# Mutations in a minibinder against a Streptomycetaceae pentapeptide repeat protein

The target was a pentapeptide repeat-containing protein from Streptomycetaceae.

Target sequence: MAASTVVGPRKIVNADVDLSGFDLDGVEFRGCAIAQFEHPLGMVVRAGKLRRCKAVGCSVHGVRFEEILAENLTFSKLTEFAACAFRHVELKGRIGPFITTPAHYSLPADAAQAFRDSLVEYYRDVDWALDISAAEFSDASIYMVPGDLVKRDEDTQFLLRRSAFESFADPLPAVAEIYRGRFSLTPFDSYVAIAPVRSKNFKEIRDGLMELKRMGLAE

Starting binder sequence: GTIVFNVSEEAKDKIRGYAQQLIDLKDEFSEELEEALDELEELVMEQLSKFSNAGEVKRELKAEFNFLKKMKSPVAVIELVYMIQARFNV

This is the structural model for those sequences.
């Protein structure tokens, strides 16, 4: 790779901004923060492309990501996309590690509920959120994205439904308890569980999800 | 519908402390992280044993602790932390 361009540190906090129209290749974001703690839908990153980019020590909270292609986007440490929403975001190549989470746990309960309600409302009009079918994850968890809105590789990325767990008649084995537990955190009725192909744990995670599939708890 | 267990402020402070240690150490599975994980598990299970309606949550969290110990992944750390914070309102 040619010499990468370094951006940061830069922090945009509690601003209602639109960060749009970018086409970046070989960029490393260092110490950047894009965080909204007051207005759940007031910050958007949209209409952009990232290729061969890396994030180091970055923070993300309460952001909408829309109309984005990211190819080979890595993180030096696990990056949390807390209270974030996605519309028409394609991830391909080497991705991660990242996790989607509810609003940050330091927020007061009424603020956290506002972010949660806004995510539910946001997704009512979204036809698809993420296309992860060509992504090779080092690690990833996306339980805060409705699973029915995710385009996935059916061999390594499994759709789980709240209703399947609620209607399951037998005692749940330990592996299934883990995936059932995510439904206590997400407001959505489905999510996609990922066996991350670039993880040392790939085979064990995939085997567990294949077991759920045989039990009718995963698709 | 998440069941929340009302424990003492002292217990909540200890849970917050261990959870913060896990978050701070999640990218390196050190002996310090493993000690914090064991201490948090012991504390959480002790607190849940005080409630007659905790059976399902005890099984759920035991599975999460075992999964984290086996996977040793930062994602599993953050998932566990959010699960515990939701159950104890911390």
């Amino acid at each position: 790779m040619a010499a990468s361009t370094v951006v940061g540190p830069r922090k945009i906090v509690n601003a209602d901004v639109d960060l749009s129209g970018f086409d970046l290749d070989g960029v490393e974001f260092r110490g950047c923060a894009i965080a909204q703690f007051e207005h759940p839908l007031g910050m958007v990153v949209r209409a952009g492309k990232l290729r061969r980019c890396k994030a180091v020590g970055c923070s993300v909270h309460g952001v909408r990501f829309e109309e984005i292609l990211a190819e080979n986007l890595t993180f030096s440490k696990l990056t949390e996309f807390a209270a974030c929403a996605f519309r028409h975001v394609e991830l391909k190549g080497r991705i991660g590690p990242f996790i989607t989470t509810p609003a940050h746990y330091s927020l007061p309960a009424d603020a956290a509920q506002a972010f949660r309600d806004s995510l539910v409302e946001y997704y009512r009009d979204v036809d698809w959120a993420l296309d992860i079918s060509a992504a090779e994850f080092s690690d990833a968890s996306i339980y805060m994205v409705p699973g029915d809105l995710v385009k996935r590789d059916e061999d390594t990325q499994f759709l789980l439904r709240r209703s399947a767990f609620e209607s399951f008649a037998d005692p749940l084995p330990a592996v299934a308890e883990i995936y059932r537990g995510r439904f206590s955190l997400t407001p959505f009725d489905s999510y996609v569980a990922i066996a991350p192909v670039r993880s040392k744990n790939f085979k064990e995670i995939r085997d567990g999800l294949m077991e759920l599939k045989r039990m009718g708890l995963a698709e | 519908g998440t069941i929340v267990f009302n424990v003492s402020e002292e217990a909540k402070d200890k849970i917050r402390g261990y959870a913060q240690q896990l978050i701070d150490l999640k990218d390196e599975f050190s002996e310090e992280l493993e000690e914090a994980l064991d201490e948090l598990e012991e504390l959480v299970m002790e607190q849940l044993s005080k409630f007659s309606n905790a059976g399902e949550v005890k099984r759920e969290l035991k599975a999460e602790f075992n999964f984290l110990k086996k996977m040793k992944s930062p994602v599993a750390v953050i998932e566990l932390v959010y699960m515990i914070q939701a159950r104890f309102n911390v």

All structures were computed, and every statement about binding rests on a prediction of the interface, not on a measurement.

## Lys70→Tyr

Lys70→Tyr, in the binder's third helix, weakened the modelled interaction relative to the starting design. Lysine had formed a salt bridge with target Glu204, whereas tyrosine offered a neutral hydrogen bond. Neighbouring binder Met71 also lost its backbone hydrogen bond to target Asn201. A positive charge probably suited this acidic partner better.

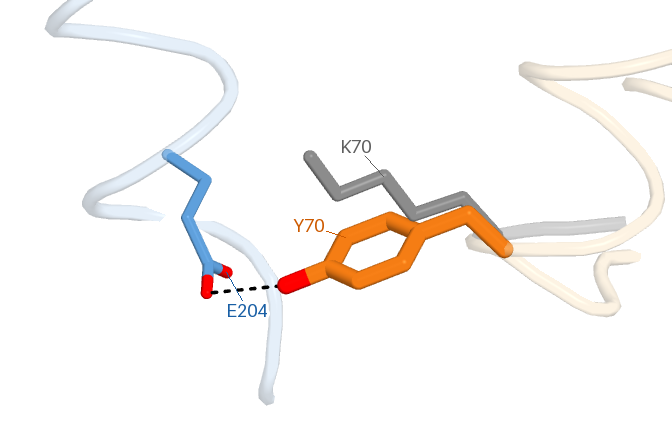
Lys70→Tyr beside target Glu204, with the old side chain in gray, the new one in orange and target residues in blue. Each close-up shows one of several predicted models, with close polar atoms joined by dashes; the text follows the consensus of the predictions, so the two can differ.

## Met71→Tyr

Computed binding went up with Met71→Tyr, and this candidate became the best design so far. Like methionine, the third-helix tyrosine lay against target Asn201, Glu204 and Ile205 and kept the backbone hydrogen bond to Asn201. Elsewhere, binder Gln20 gained a hydrogen bond to target Tyr105, while binder Thr2 lost one to target Ser184. The ring may have filled the site better, although its unchanged partners left the gain unexplained.

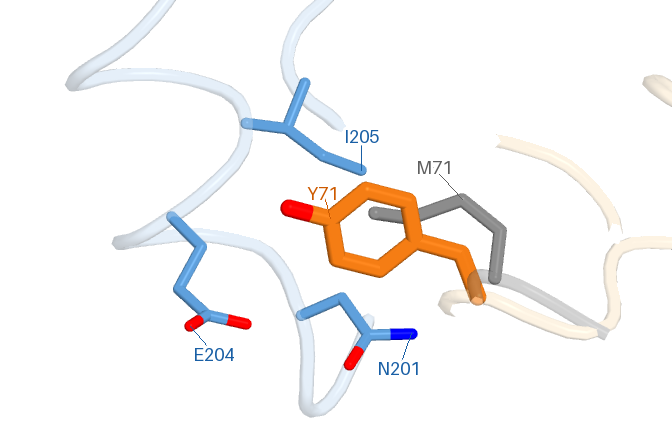
Met71→Tyr with target Asn201, Glu204 and Ile205.

## Tyr82→Met

Tyr82→Met, in the binder's fourth helix, left computed binding about level and was not kept. Methionine retained contact with target Thr101 and Pro102 and exchanged Tyr105 for Leu185. A long, nonpolar side chain apparently could stand in for the ring.

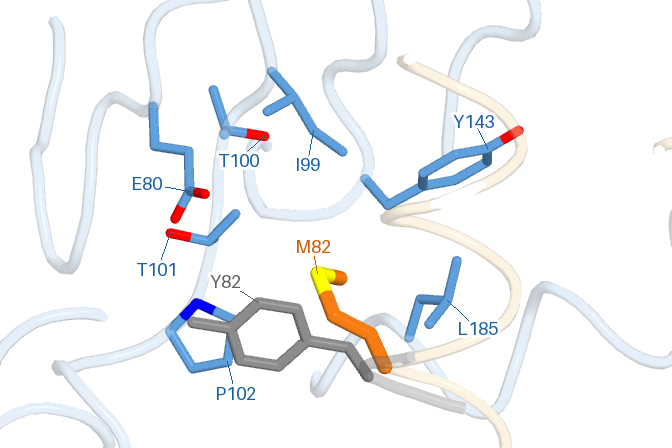
Tyr82→Met among target residues including Thr101, Pro102 and Leu185.

## Tyr82→Val

With Tyr82→Val, the modelled interaction became weaker. Valine touched target Pro102 and Leu185 but reached neither Thr101 nor Tyr105. Because methionine had given up Tyr105 at no evident cost, the likelier problem was that a short, branched side chain could not span the site to Thr101.

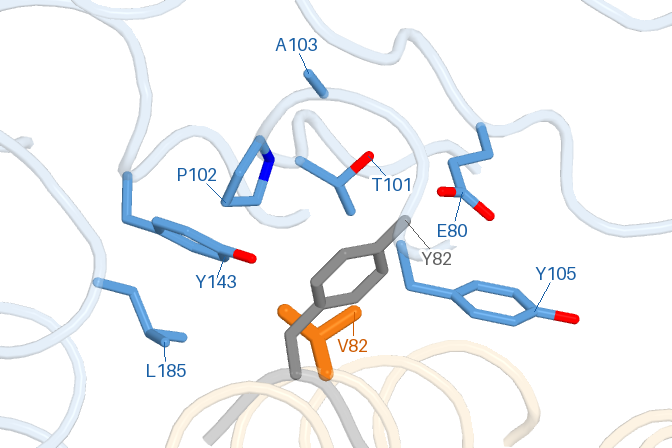
Tyr82→Val near target Thr101, Pro102, Tyr105 and Leu185.

## Glu56→Asp/Ala63→Tyr/Val75→Phe

Computed binding fell sharply for Glu56→Asp/Ala63→Tyr/Val75→Phe. In the binder's third helix, the shorter Asp56 lost the salt bridge to target Arg180, and Tyr63 contacted target Ala174 and Glu177 instead of Glu177 and Ile178. In the fourth helix, Phe75 extended beyond valine's partners, target Leu78 and Asp139, to Pro97, Phe98, Ile99, Ala140 and Ser141. Large rings may have crowded sites suited to small residues, but no single mutation could be blamed.

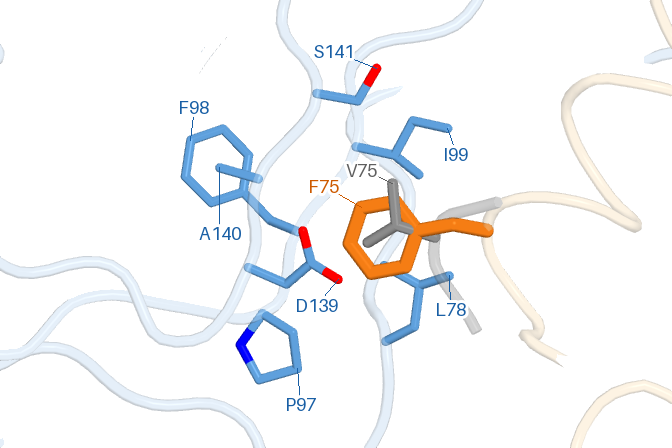
Val75→Phe among target residues including Leu78, Phe98, Ile99 and Asp139.

## Arg87→Gln

Arg87→Gln made no appreciable difference to the modelled interaction. Both side chains, late in the binder's fourth helix, only grazed target Ser184, so the positive charge seemed to contribute little.

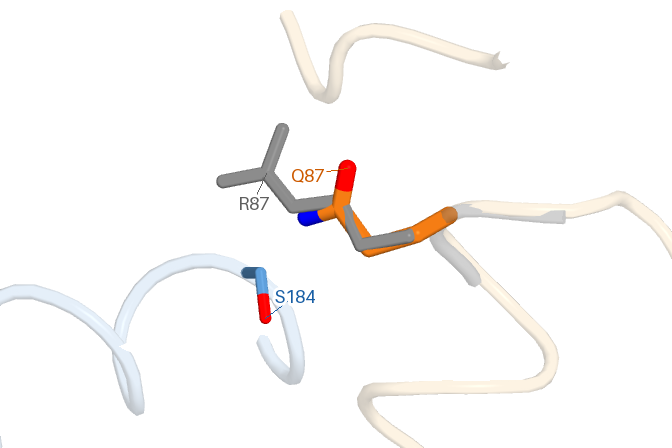
Arg87→Gln next to target Ser184.

## Ser73→Lys

After Ser73→Lys, computed binding stayed much the same. This serine, in the loop between the binder's third and fourth helices, had hydrogen-bonded to target Asp139. Lysine made a salt bridge there, hydrogen-bonded to target Ser199 and touched Asn201. Those gains may have been offset as binder Phe67 lost contact with target Ile205.

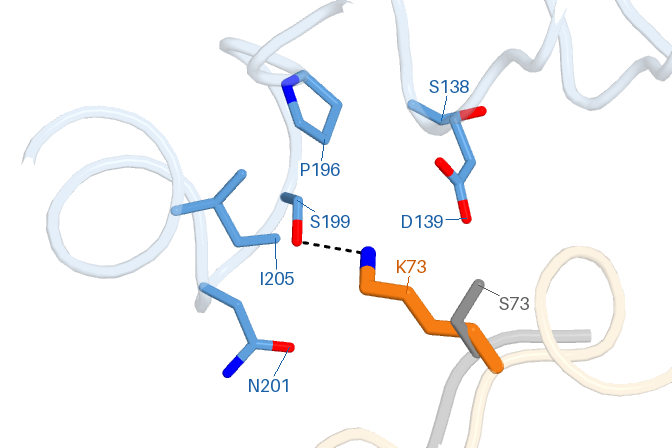
Ser73→Lys near target Asp139, Ser199 and Asn201.

## Tyr82→Trp

The modelled interaction held steady with Tyr82→Trp. Tryptophan rested against the same target residues as tyrosine: Thr101, Pro102 and Tyr105. Taken with methionine and valine, this suggested that the site needed sufficient reach but did not reward further bulk.

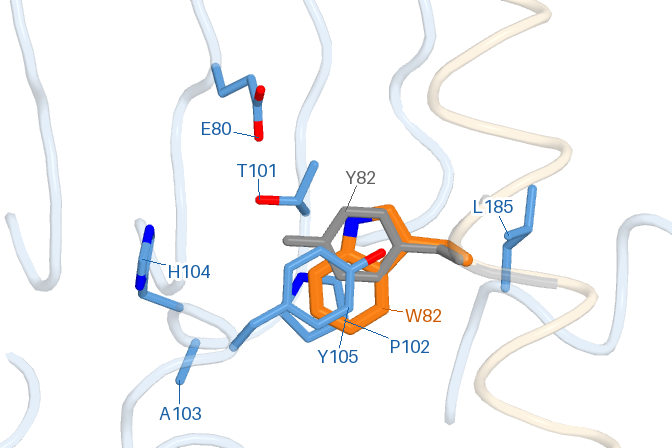
Tyr82→Trp with target residues including Thr101, Pro102 and Tyr105.

## Glu60→Arg

Glu60→Arg lowered computed binding. The glutamate, in the binder's third helix, had formed a salt bridge with target Arg180 and touched Gly181, despite lying near the like-charged Glu177. Arginine lost both contacts and placed a positive charge beside Arg180. The resulting repulsion probably outweighed any relief near Glu177.

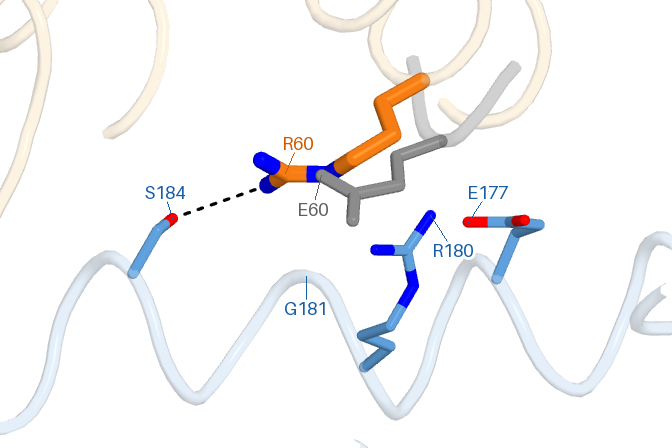
Glu60→Arg with target Glu177, Arg180, Gly181 and Ser184.

## Gln85→Met

Gln85→Met had little effect on the modelled interaction. Either side chain leaned from the binder's fourth helix onto target Tyr105, suggesting that this contact did not depend on the polar amide.

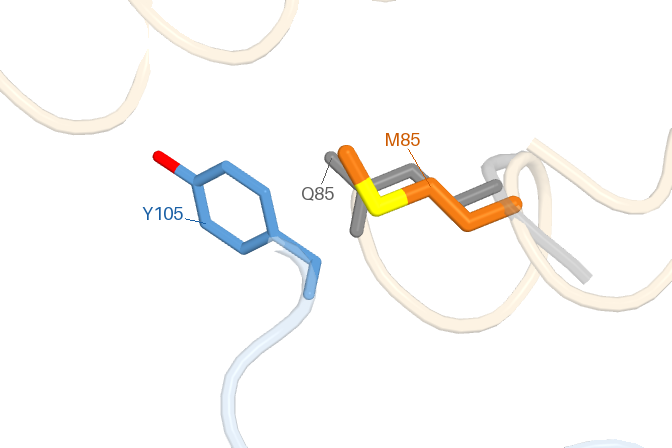
Gln85→Met against target Tyr105.

## Glu56→Tyr

Computed binding was essentially unchanged by Glu56→Tyr. Tyrosine gave up the salt bridge to target Arg180 but still lay against that side chain, as aromatic rings often do with arginine. The charge at binder position 56 thus appeared dispensable, at least while Glu60 still paired with Arg180.

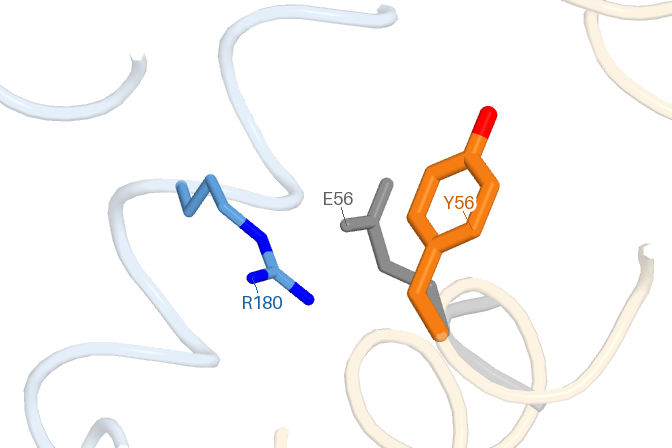
Glu56→Tyr beside target Arg180.

## Tyr71→His

For Tyr71→His, the modelled interaction was comparable to that of the best design so far, so tyrosine stayed. Histidine kept the backbone hydrogen bond to target Asn201 and added another to the same residue, but no longer reached Ile205. The polar gain may have balanced the lost hydrophobic contact.

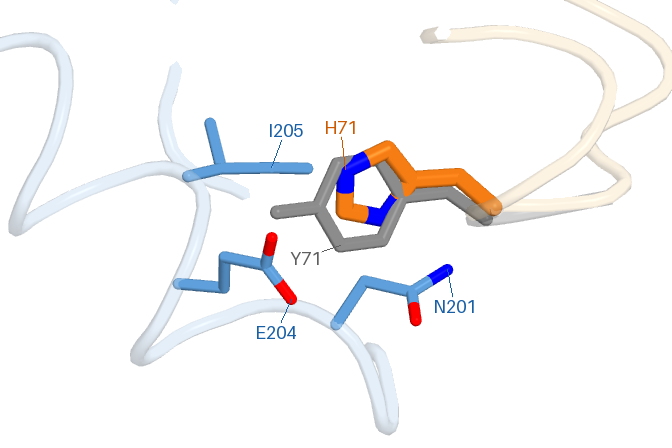
Tyr71→His with target Asn201, Glu204 and Ile205.

## Gln20→Leu

Gln20→Leu, in the binder's first helix, produced no clear shift in computed binding. A hydrogen bond to target Tyr105 gave way to nonpolar contact with the same residue, which seemed to accept either.

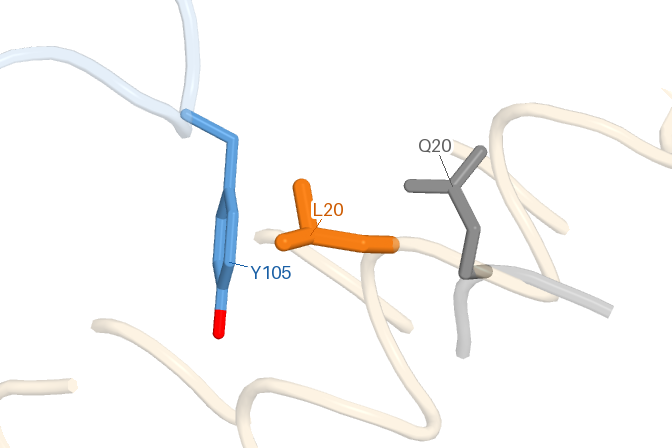
Gln20→Leu near target Tyr105.

## Ser73→Thr/Gln85→Arg/Arg87→His

The modelled interaction grew stronger with Ser73→Thr/Gln85→Arg/Arg87→His, and these mutations joined Tyr71 in the best design so far. Binder Thr73 lost serine's hydrogen bond to target Asp139 and only brushed Asp139 and Asn201. Binder Arg85 remained against target Tyr105, and binder His87 made fuller contact with target Ser184 than arginine had. A cation–aromatic attraction at Tyr105 or the closer fit at Ser184 may have helped, but none of these mutations was tested alone.

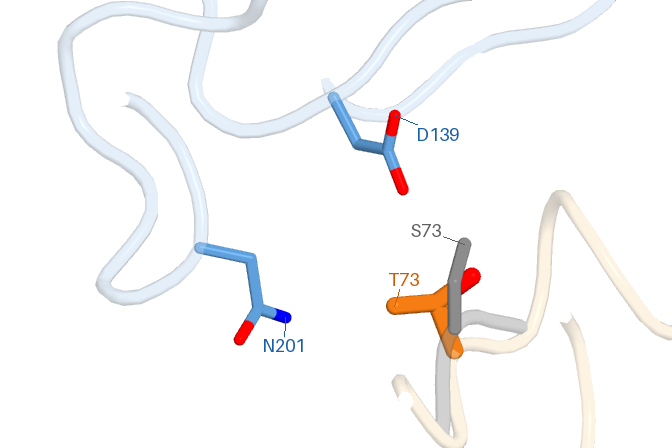
Ser73→Thr beside target Asp139 and Asn201.

## Lys26→Arg/Ala63→Ile/Pro74→Ala

Lys26→Arg/Ala63→Ile/Pro74→Ala brought computed binding down. Binder Arg26 hydrogen-bonded to the backbone of target Leu78, against which lysine had rested, and binder Ala74 kept proline's contact with Leu78. Binder Ile63 added target Ala174 to alanine's partners, Glu177 and Ile178. Meanwhile, binder Glu56 and Glu60 sat less snugly against target Arg180, and binder Arg59 against Glu177. Bulk at position 63 may have displaced the third helix, although the other mutations could also have contributed.

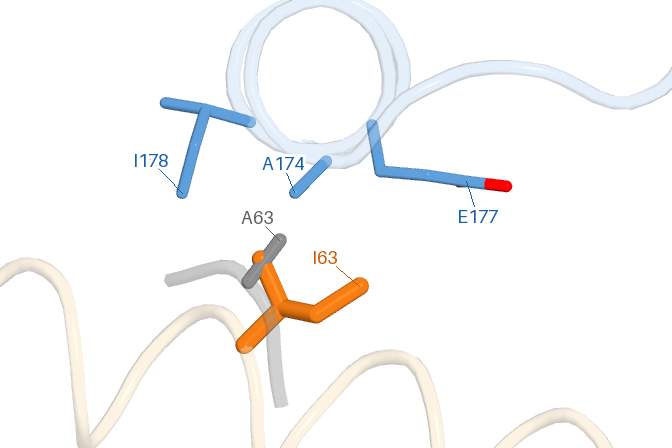
Ala63→Ile with target Ala174, Glu177 and Ile178.

## Asp27→Glu

Asp27→Glu left the modelled interaction about where it was and was not adopted. This binder loop residue stayed in contact with target Lys77, and the longer glutamate added a hydrogen bond to the backbone of target Leu78. The contacts did not explain why that bond brought no benefit.

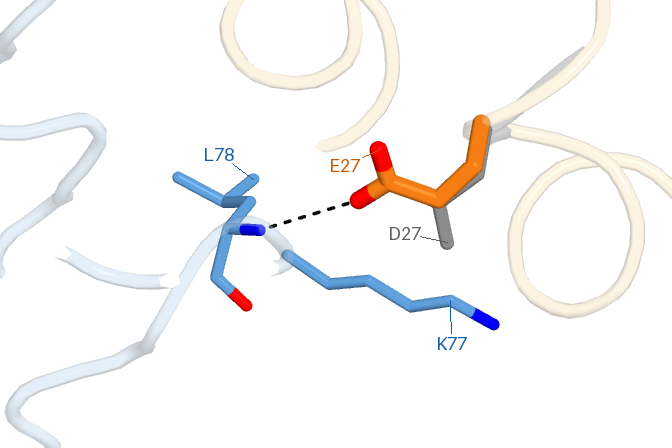
Asp27→Glu next to target Lys77 and Leu78.

## The resulting design

The best design overall carried Met71→Tyr/Ser73→Thr/Gln85→Arg/Arg87→His. Its interface was predicted with confidence, and its computed binding was stronger than that of the starting design.

Final binder sequence: GTIVFNVSEEAKDKIRGYAQQLIDLKDEFSEELEEALDELEELVMEQLSKFSNAGEVKRELKAEFNFLKKYKTPVAVIELVYMIRAHFNV

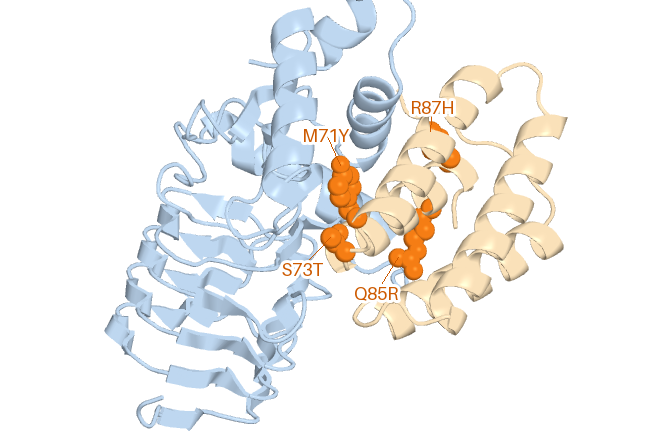
The whole final complex, with the target in pale blue, the binder in pale orange and the side chains that differ from the start as orange spheres.

## What the predictions favored

The binder's third and fourth helices carried most of the modelled interface. The predictions favored complementary charges at binder Glu60, facing target Arg180, and binder Lys70, facing target Glu204. They also favored a ring at binder position 71, tyrosine or histidine, against target Asn201 and Glu204. Position 82 needed a long, largely nonpolar side chain to cover target Thr101 and Pro102, and tyrosine, methionine and tryptophan all served. Thr73, Arg85 and His87 were favored as a set, while binder positions 20, 27 and 56 each tolerated a substitution.

Other contacts persisted but were never mutated. Binder Glu64 and Glu79 formed salt bridges with target Arg182, and the hydrophobic binder residues Phe67, Ile78 and Met83 covered target Ile178, Ile99 and Leu185, respectively.

The predictions argued against a positive charge at binder position 60, replacing Lys70 with a neutral ring, and shortening position 82 to valine. Enlarging Ala63 or Val75 also looked unfavorable, though only in combination with other mutations. Extra contacts alone did not reliably raise computed binding.